# A minibinder against a PIN domain protein

The target was a PIN domain-containing protein from the Terrabacteria group. Its binding site was a mostly helical surface, with hydrophobic side chains set among polar and charged ones.

Target sequence: MKALVDTCIIVDFLQAREPFAESARAVLRAAAAELCLCCITAKSATDIYYLTHRCTHNDKESRSKLEQLLSIVGMLDSAADDVLRAIPSEVSDFEDAVMIETAVRSGMDCIITRNTKDYARSVIPVYTPEQFVQLLEQEG

Starting minibinder, 72 residues: SRFARQTAQLDKEMKAAVKNGASKKELQALFQRTLKVSKEITATGDKSPLAKSLLRNLKLIRYEIIVAKPAN

Predicted structure:
Amino acid sequence: MKALVDTCIIVDFLQAREPFAESARAVLRAAAAELCLCCITAKSATDIYYLTHRCTHNDKESRSKLEQLLSIVGMLDSAADDVLRAIPSEVSDFEDAVMIETAVRSGMDCIITRNTKDYARSVIPVYTPEQFVQLLEQEG
Amino acid sequence: SRFARQTAQLDKEMKAAVKNGASKKELQALFQRTLKVSKEITATGDKSPLAKSLLRNLKLIRYEIIVAKPAN
Repeated sequence: MKALVDTCIIVDFLQAREPFAESARAVLRAAAAELCLCCITAKSATDIYYLTHRCTHNDKESRSKLEQLLSIVGMLDSAADDVLRAIPSEVSDFEDAVMIETAVRSGMDCIITRNTKDYARSVIPVYTPEQFVQLLEQEG
Repeated sequence: SRFARQTAQLDKEMKAAVKNGASKKELQALFQRTLKVSKEITATGDKSPLAKSLLRNLKLIRYEIIVAKPAN
């Protein structure tokens, strides 16, 4: 199963943001164990760096944390076509619309996010971290 | 084989480190030892599942390093 992981889940994981960190850790542990393929977008990688740097105030440390994350998760190209397809979309949040288009173009099976309401118009399944882990447990 | 025993020992150590909440330093040392054996297997052209299992263990150790609490 191939899943595109929303930036907020990665931040929950890296910054240990409770109460969300426990389920975020469960998703990333499953990816590390190769029970699934989890990916972020190249655009999300820049957001993750920025948010990490706001906490570390250290460029070298922030790049290292991103590099370590990328040893566990894959990275998808962010393409101009994702933006162009998102512009006429009825998905209310534009950044979410772009992420859906990236996921569809890249052949992802689902999106993992805390904000499933924002993805009500998604053409692919959207799960919370808890729902995704439960789905993997039923399959395993 | 020599690699089979090394791989089994490294796997045992990884499982113990996870169970016992090993420090970041201990996990980093285990990562380097696991990486060394993985590279040695690859260098011999050995295509057995041993190299693949070590690559998976490297990902698991990396996960544990990321989630390990800082030493206080």

All structures and binding changes described here were predicted by computation, and none was measured at the bench.

The starting binder engaged through helix 3. Y63 lay against target F13, L28, R29 and A32 and hydrogen-bonded to the backbone of target R25. I66 and V67 also touched target F13, R62 met target Q68 and I72, and R56, K59 and L60 covered the target's A32 to E34 stretch. Below, residues belong to the binder unless assigned to the target.

## Helix 2 and its neighbours

The first variant, L35Y, K47V, N57D and K69I, was predicted to boost binding greatly. None of the replaced residues had held a steady target contact. Y35 now rested on target E67 and S71, and I69 grazed target K65 and Q68, while V47 and D57 stayed out of contact. More of helix 2 joined in: K24 formed a salt bridge with target E61, and F31 met target Q68 and S71. The broader interface probably helped, though no single mutation could be credited. This became the running best.

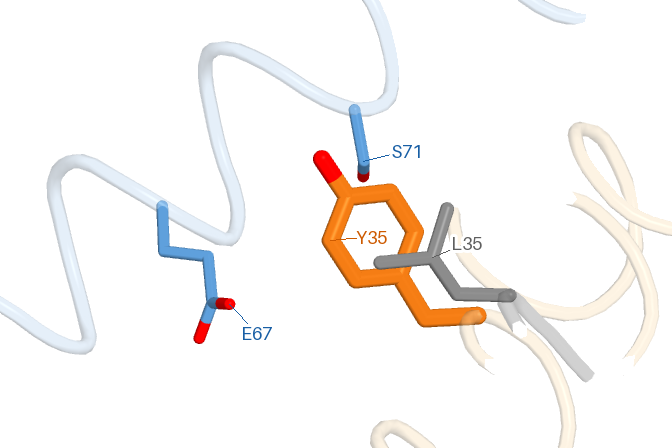
L35Y near target E67 and S71, with the old binder laid onto the new pose, the old side chain gray, the new one orange and target residues blue. Dashes in these pictures mark polar contacts in a single prediction; the discussion ignores those that don't recur across predictions.

With F31Y, Q32M, R62P and A71G, computed binding went down sharply. The binder could no longer be placed reliably, and the variant was dropped. Previously, F31 had touched target E67, Q68 and S71, and Q32 had hydrogen-bonded to target E67. Methionine lacks glutamine's amide, and proline could have disrupted helix 3.

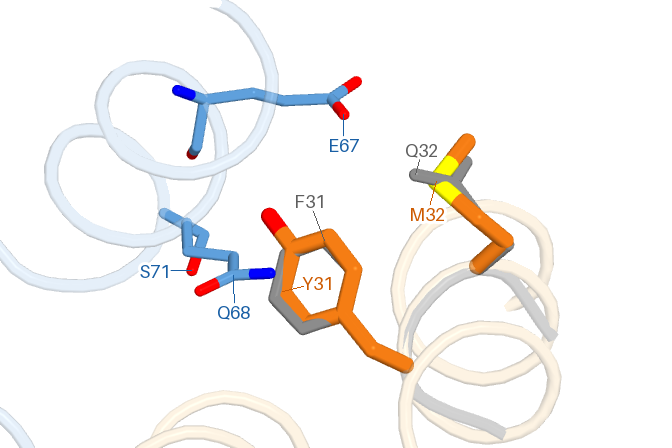
F31Y and Q32M laid onto the earlier pose, beside target E67, Q68 and S71.

Q28N with Y35L raised computed binding, and both were carried forward. Q28 had only brushed target S64 and Q68, whereas the shorter N28 hydrogen-bonded to target Q68. The restored leucine made lighter contact with target E67 and S71 than the tyrosine had. A better-placed amide may have outweighed that loss.

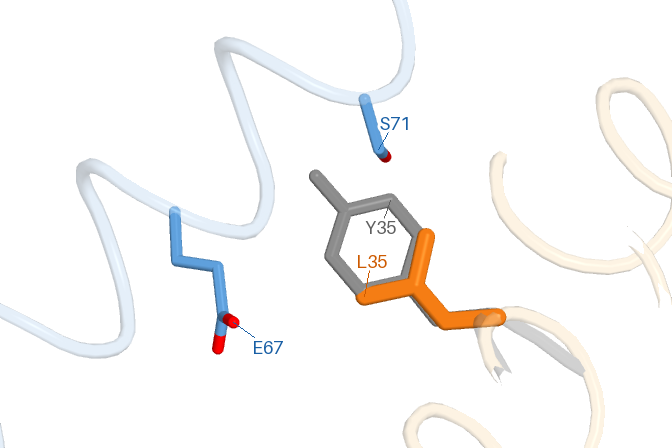
Y35L beside target E67 and S71.

## The charged residues of helix 3

R56M and I69P were predicted to diminish binding greatly and were not kept. R56 had touched target A33 and E34, but methionine reached only the latter, and proline lost I69's faint contact with target Q68. Although K59 and R62 gained contacts, helix 2 lost its links to target E61 and Q68, which may explain the decline.

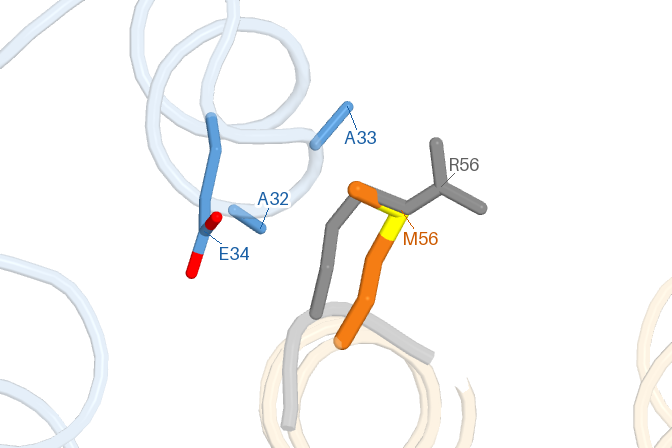
R56M near target A32, A33 and E34.

Computed binding also fell steeply with R56Y and K59Y, leaving the running best unchanged. No dependable bound arrangement emerged. K59 had lain against target A32 and I72 and formed a salt bridge with target E34, so exchanging two positive side chains for bulky rings plausibly suited this acidic edge poorly.

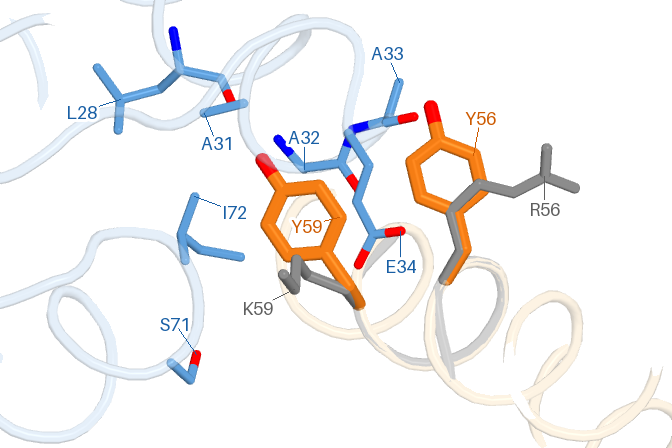
K59Y and R56Y laid onto the earlier pose, with target residues including A32, A33, E34 and I72.

The pair R62Q and E64R sent computed binding far down and was discarded. Q62 lost R62's light touch on target S71 and I72, and R64 lost E64's salt bridge with target R29. The binder shifted, separating R56 from target A33 and V67 from target R25. Repulsion between R64 and target R29 may have contributed.

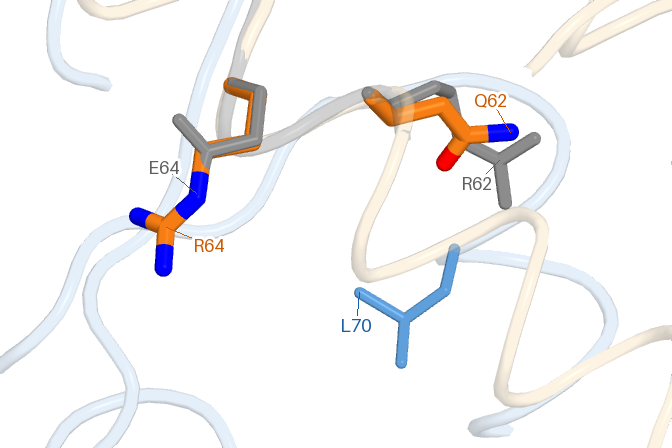
E64R and R62Q with target L70, the old binder laid onto the new pose.

## The periphery and the C-terminal loop

T7V with P49K left predicted binding about the same, and neither was adopted. These positions had no steady target contact before or after.

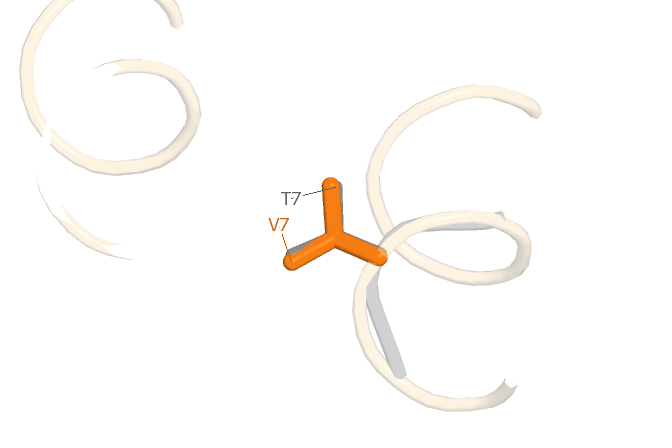
T7V, with no target residue close enough to draw.

Computed binding likewise held level with K24T and A71F, so the running best stood. T24 gave up the salt bridge with target E61. A71 had touched target Q15, and the larger F71 added target T52, C55 and T56. Either the loss and gain cancelled, or neither mattered much.

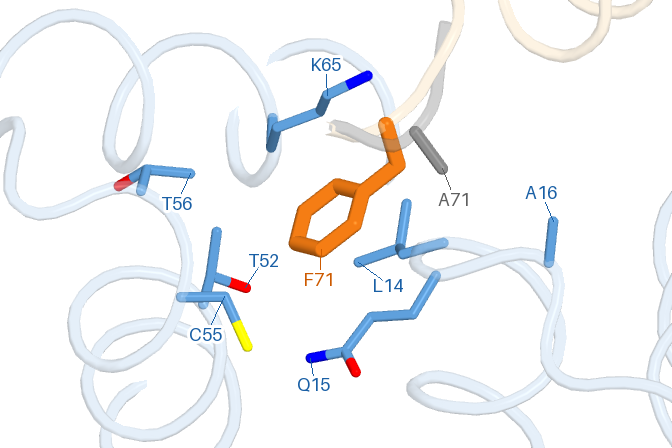
A71F among target residues including Q15, T52, C55 and T56.

## The hydrophobic face

A variant combining K24R, Y63Q, I69V and A71K was predicted to diminish binding severely and was set aside. Its placement on the target was uncertain. Glutamine could hardly reproduce the broad contact of Y63's ring with target F13, L28, R29 and A32, making it a likely cause, although the other mutations were not separated from it.

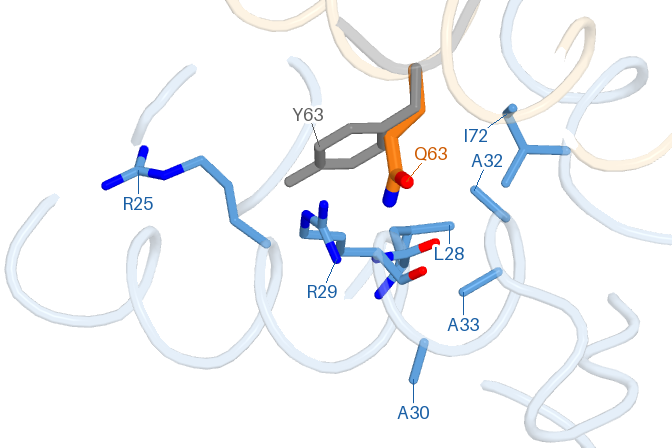
Y63Q laid onto the earlier pose, with target residues including R25, L28, R29 and A32.

R56E and I66M lowered computed binding greatly and were not retained. E56 lost contact with target A33 and put a negative charge beside target E34. M66 kept I66's contacts with target F13 and Q68 but lost target I72, while F31 slipped off target S71. Both charge and shape may have fitted less well.

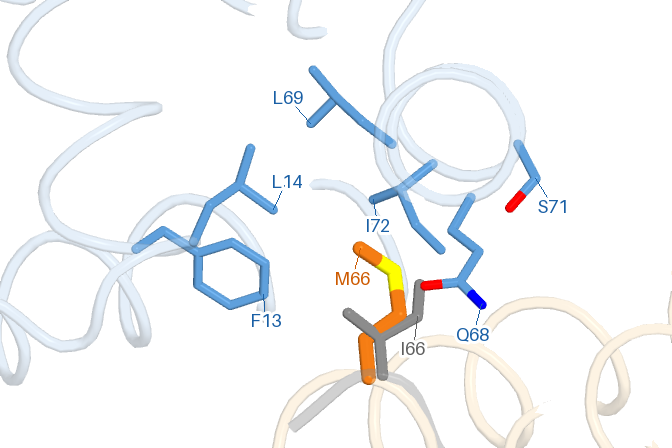
I66M among target residues including F13, Q68 and I72.

With T34V and R62M, computed binding went up, giving a new running best. Position 34 made no steady target contact in either form. Where R62 had skimmed target S71 and I72, M62 settled against target S71, and L35 gained firmer contact with target E67. An uncharged, flexible side chain may have fitted more snugly here, though an indirect effect of V34 remained possible.

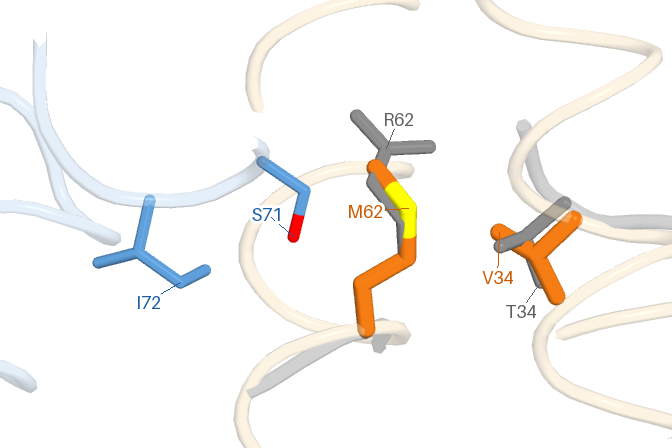
R62M and T34V with target S71 and I72.

F31D together with L60M brought a large fall in computed binding and was rejected. No reliable complex was predicted. F31 had rested on target Q68 and S71, and L60 on target A32 and A33. Replacing an interface ring with a small, charged group was probably costly, but methionine's share was unknown.

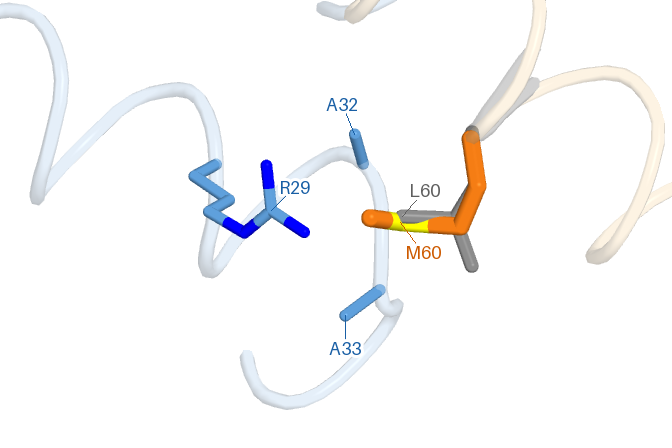
L60M laid onto the earlier pose, near target R29, A32 and A33.

Predicted binding dropped steeply with K24R, Q32V, E64V and I66F, and none was kept. R24 preserved the salt bridge with target E61 but approached the positive target K65. The valines removed Q32's hydrogen bond to target E67 and E64's salt bridge with target R29. F66 gained target L14 and L69 while losing target I72, and F31 and L35 lost contacts too. The new ring contacts apparently did not compensate.

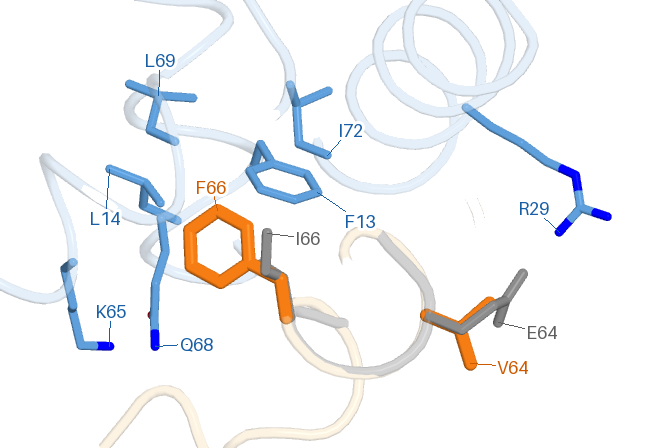
I66F and E64V with target residues including F13, L14, R29, Q68 and L69.

L60E and I69G were predicted to diminish binding, so the running best stayed. L60 had covered target A32 and A33, whereas glutamate touched only the latter, and glycine lost I69's slight contact with target Q68. The alanines offered no charge partner for a carboxylate, which may explain part of the loss.

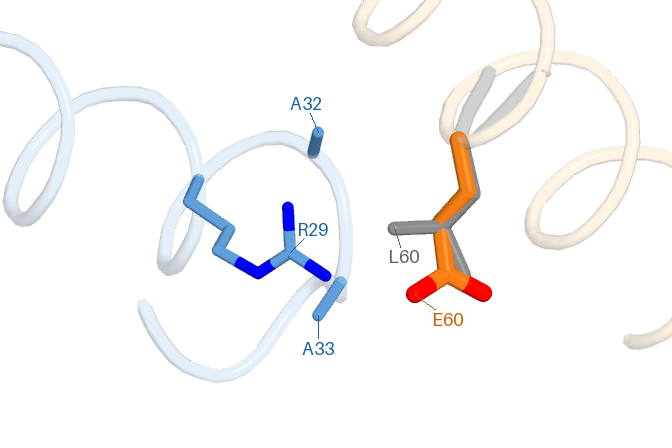
L60E beside target R29, A32 and A33.

## Along target E67, Q68 and S71

L35R with E64D made little difference to computed binding and was not taken forward. R35 kept leucine's contact with target E67 and added a salt bridge to it. The shorter D64 lost the bridge to target R29, and F31 lost target S71. One charge pair may have offset the other.

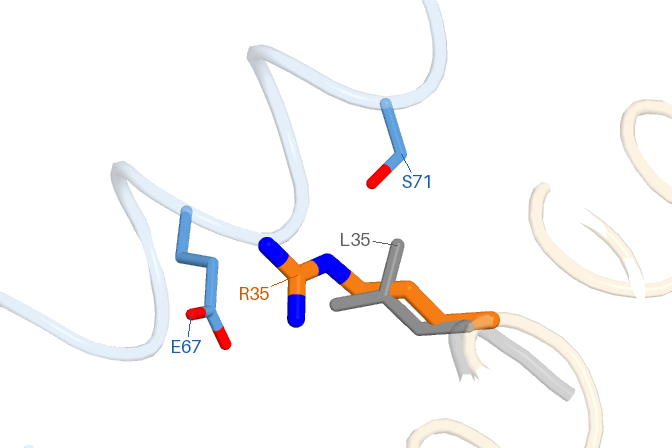
L35R beside target E67 and S71.

With F31L and A71Q, computed binding went down greatly, and the variant was dropped. L31 retained target Q68 but lost target S71, and L35 came away from target E67. Q71 exchanged alanine's contact with target Q15 for a hydrogen bond to target K65, and Y63 gained target I72. Poorer helix 2 packing plausibly outweighed these additions.

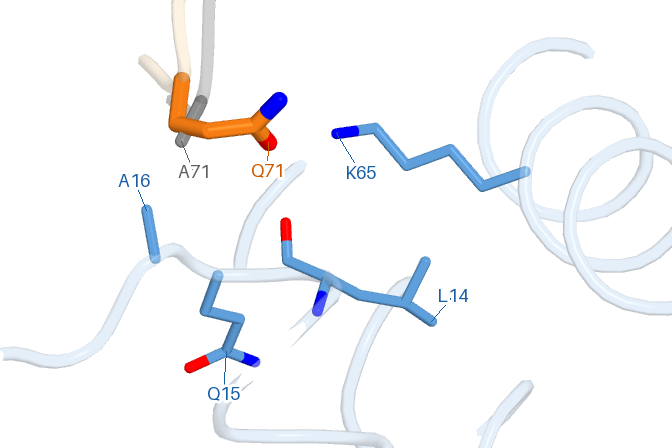
A71Q near target L14, Q15, A16 and K65.

## The whole interface

The overall best was the variant that introduced T34V and R62M. It also carried Q28N, K47V, N57D and K69I, and was predicted to bind far better than the start, with a confidently modelled interface.

Final sequence: SRFARQTAQLDKEMKAAVKNGASKKELNALFQRVLKVSKEITATGDVSPLAKSLLRDLKLIMYEIIVAIPAN

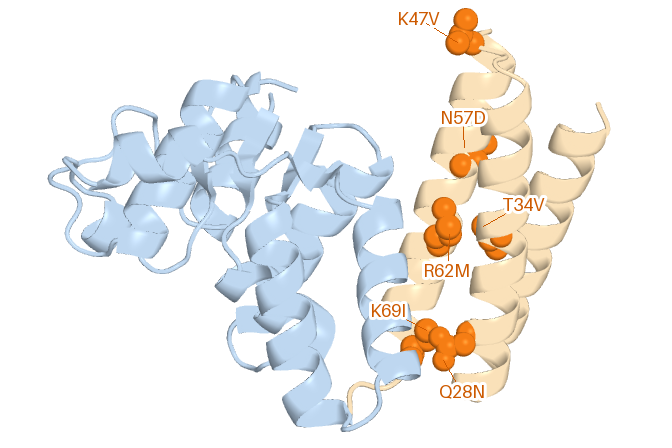
The final complex, with the target pale blue, the binder pale orange and side chains that differ from the start as orange spheres.

The predictions favored a binder that engaged this target with two helices. Helix 3 supplied a hydrophobic centre: aromatic Y63 and branched I66 and V67 around target F13, L60 on target A32 and A33, and uncharged M62 on target S71. Complementary charges flanked it, with R56 and K59 near target E34, and E64 opposite target R29. Helix 2 added the F31 ring against target Q68 and S71, plus the amides of N28 and Q32, hydrogen-bonded to target Q68 and E67 respectively.

Positions 24, 35 and 71 tolerated some variation. The predictions disfavored variants that replaced F31, R56, L60, Y63 or I66, put proline at 62, or set like charges against target E34 or R29. Because mutations always came in groups, these preferences remained inferences about each position.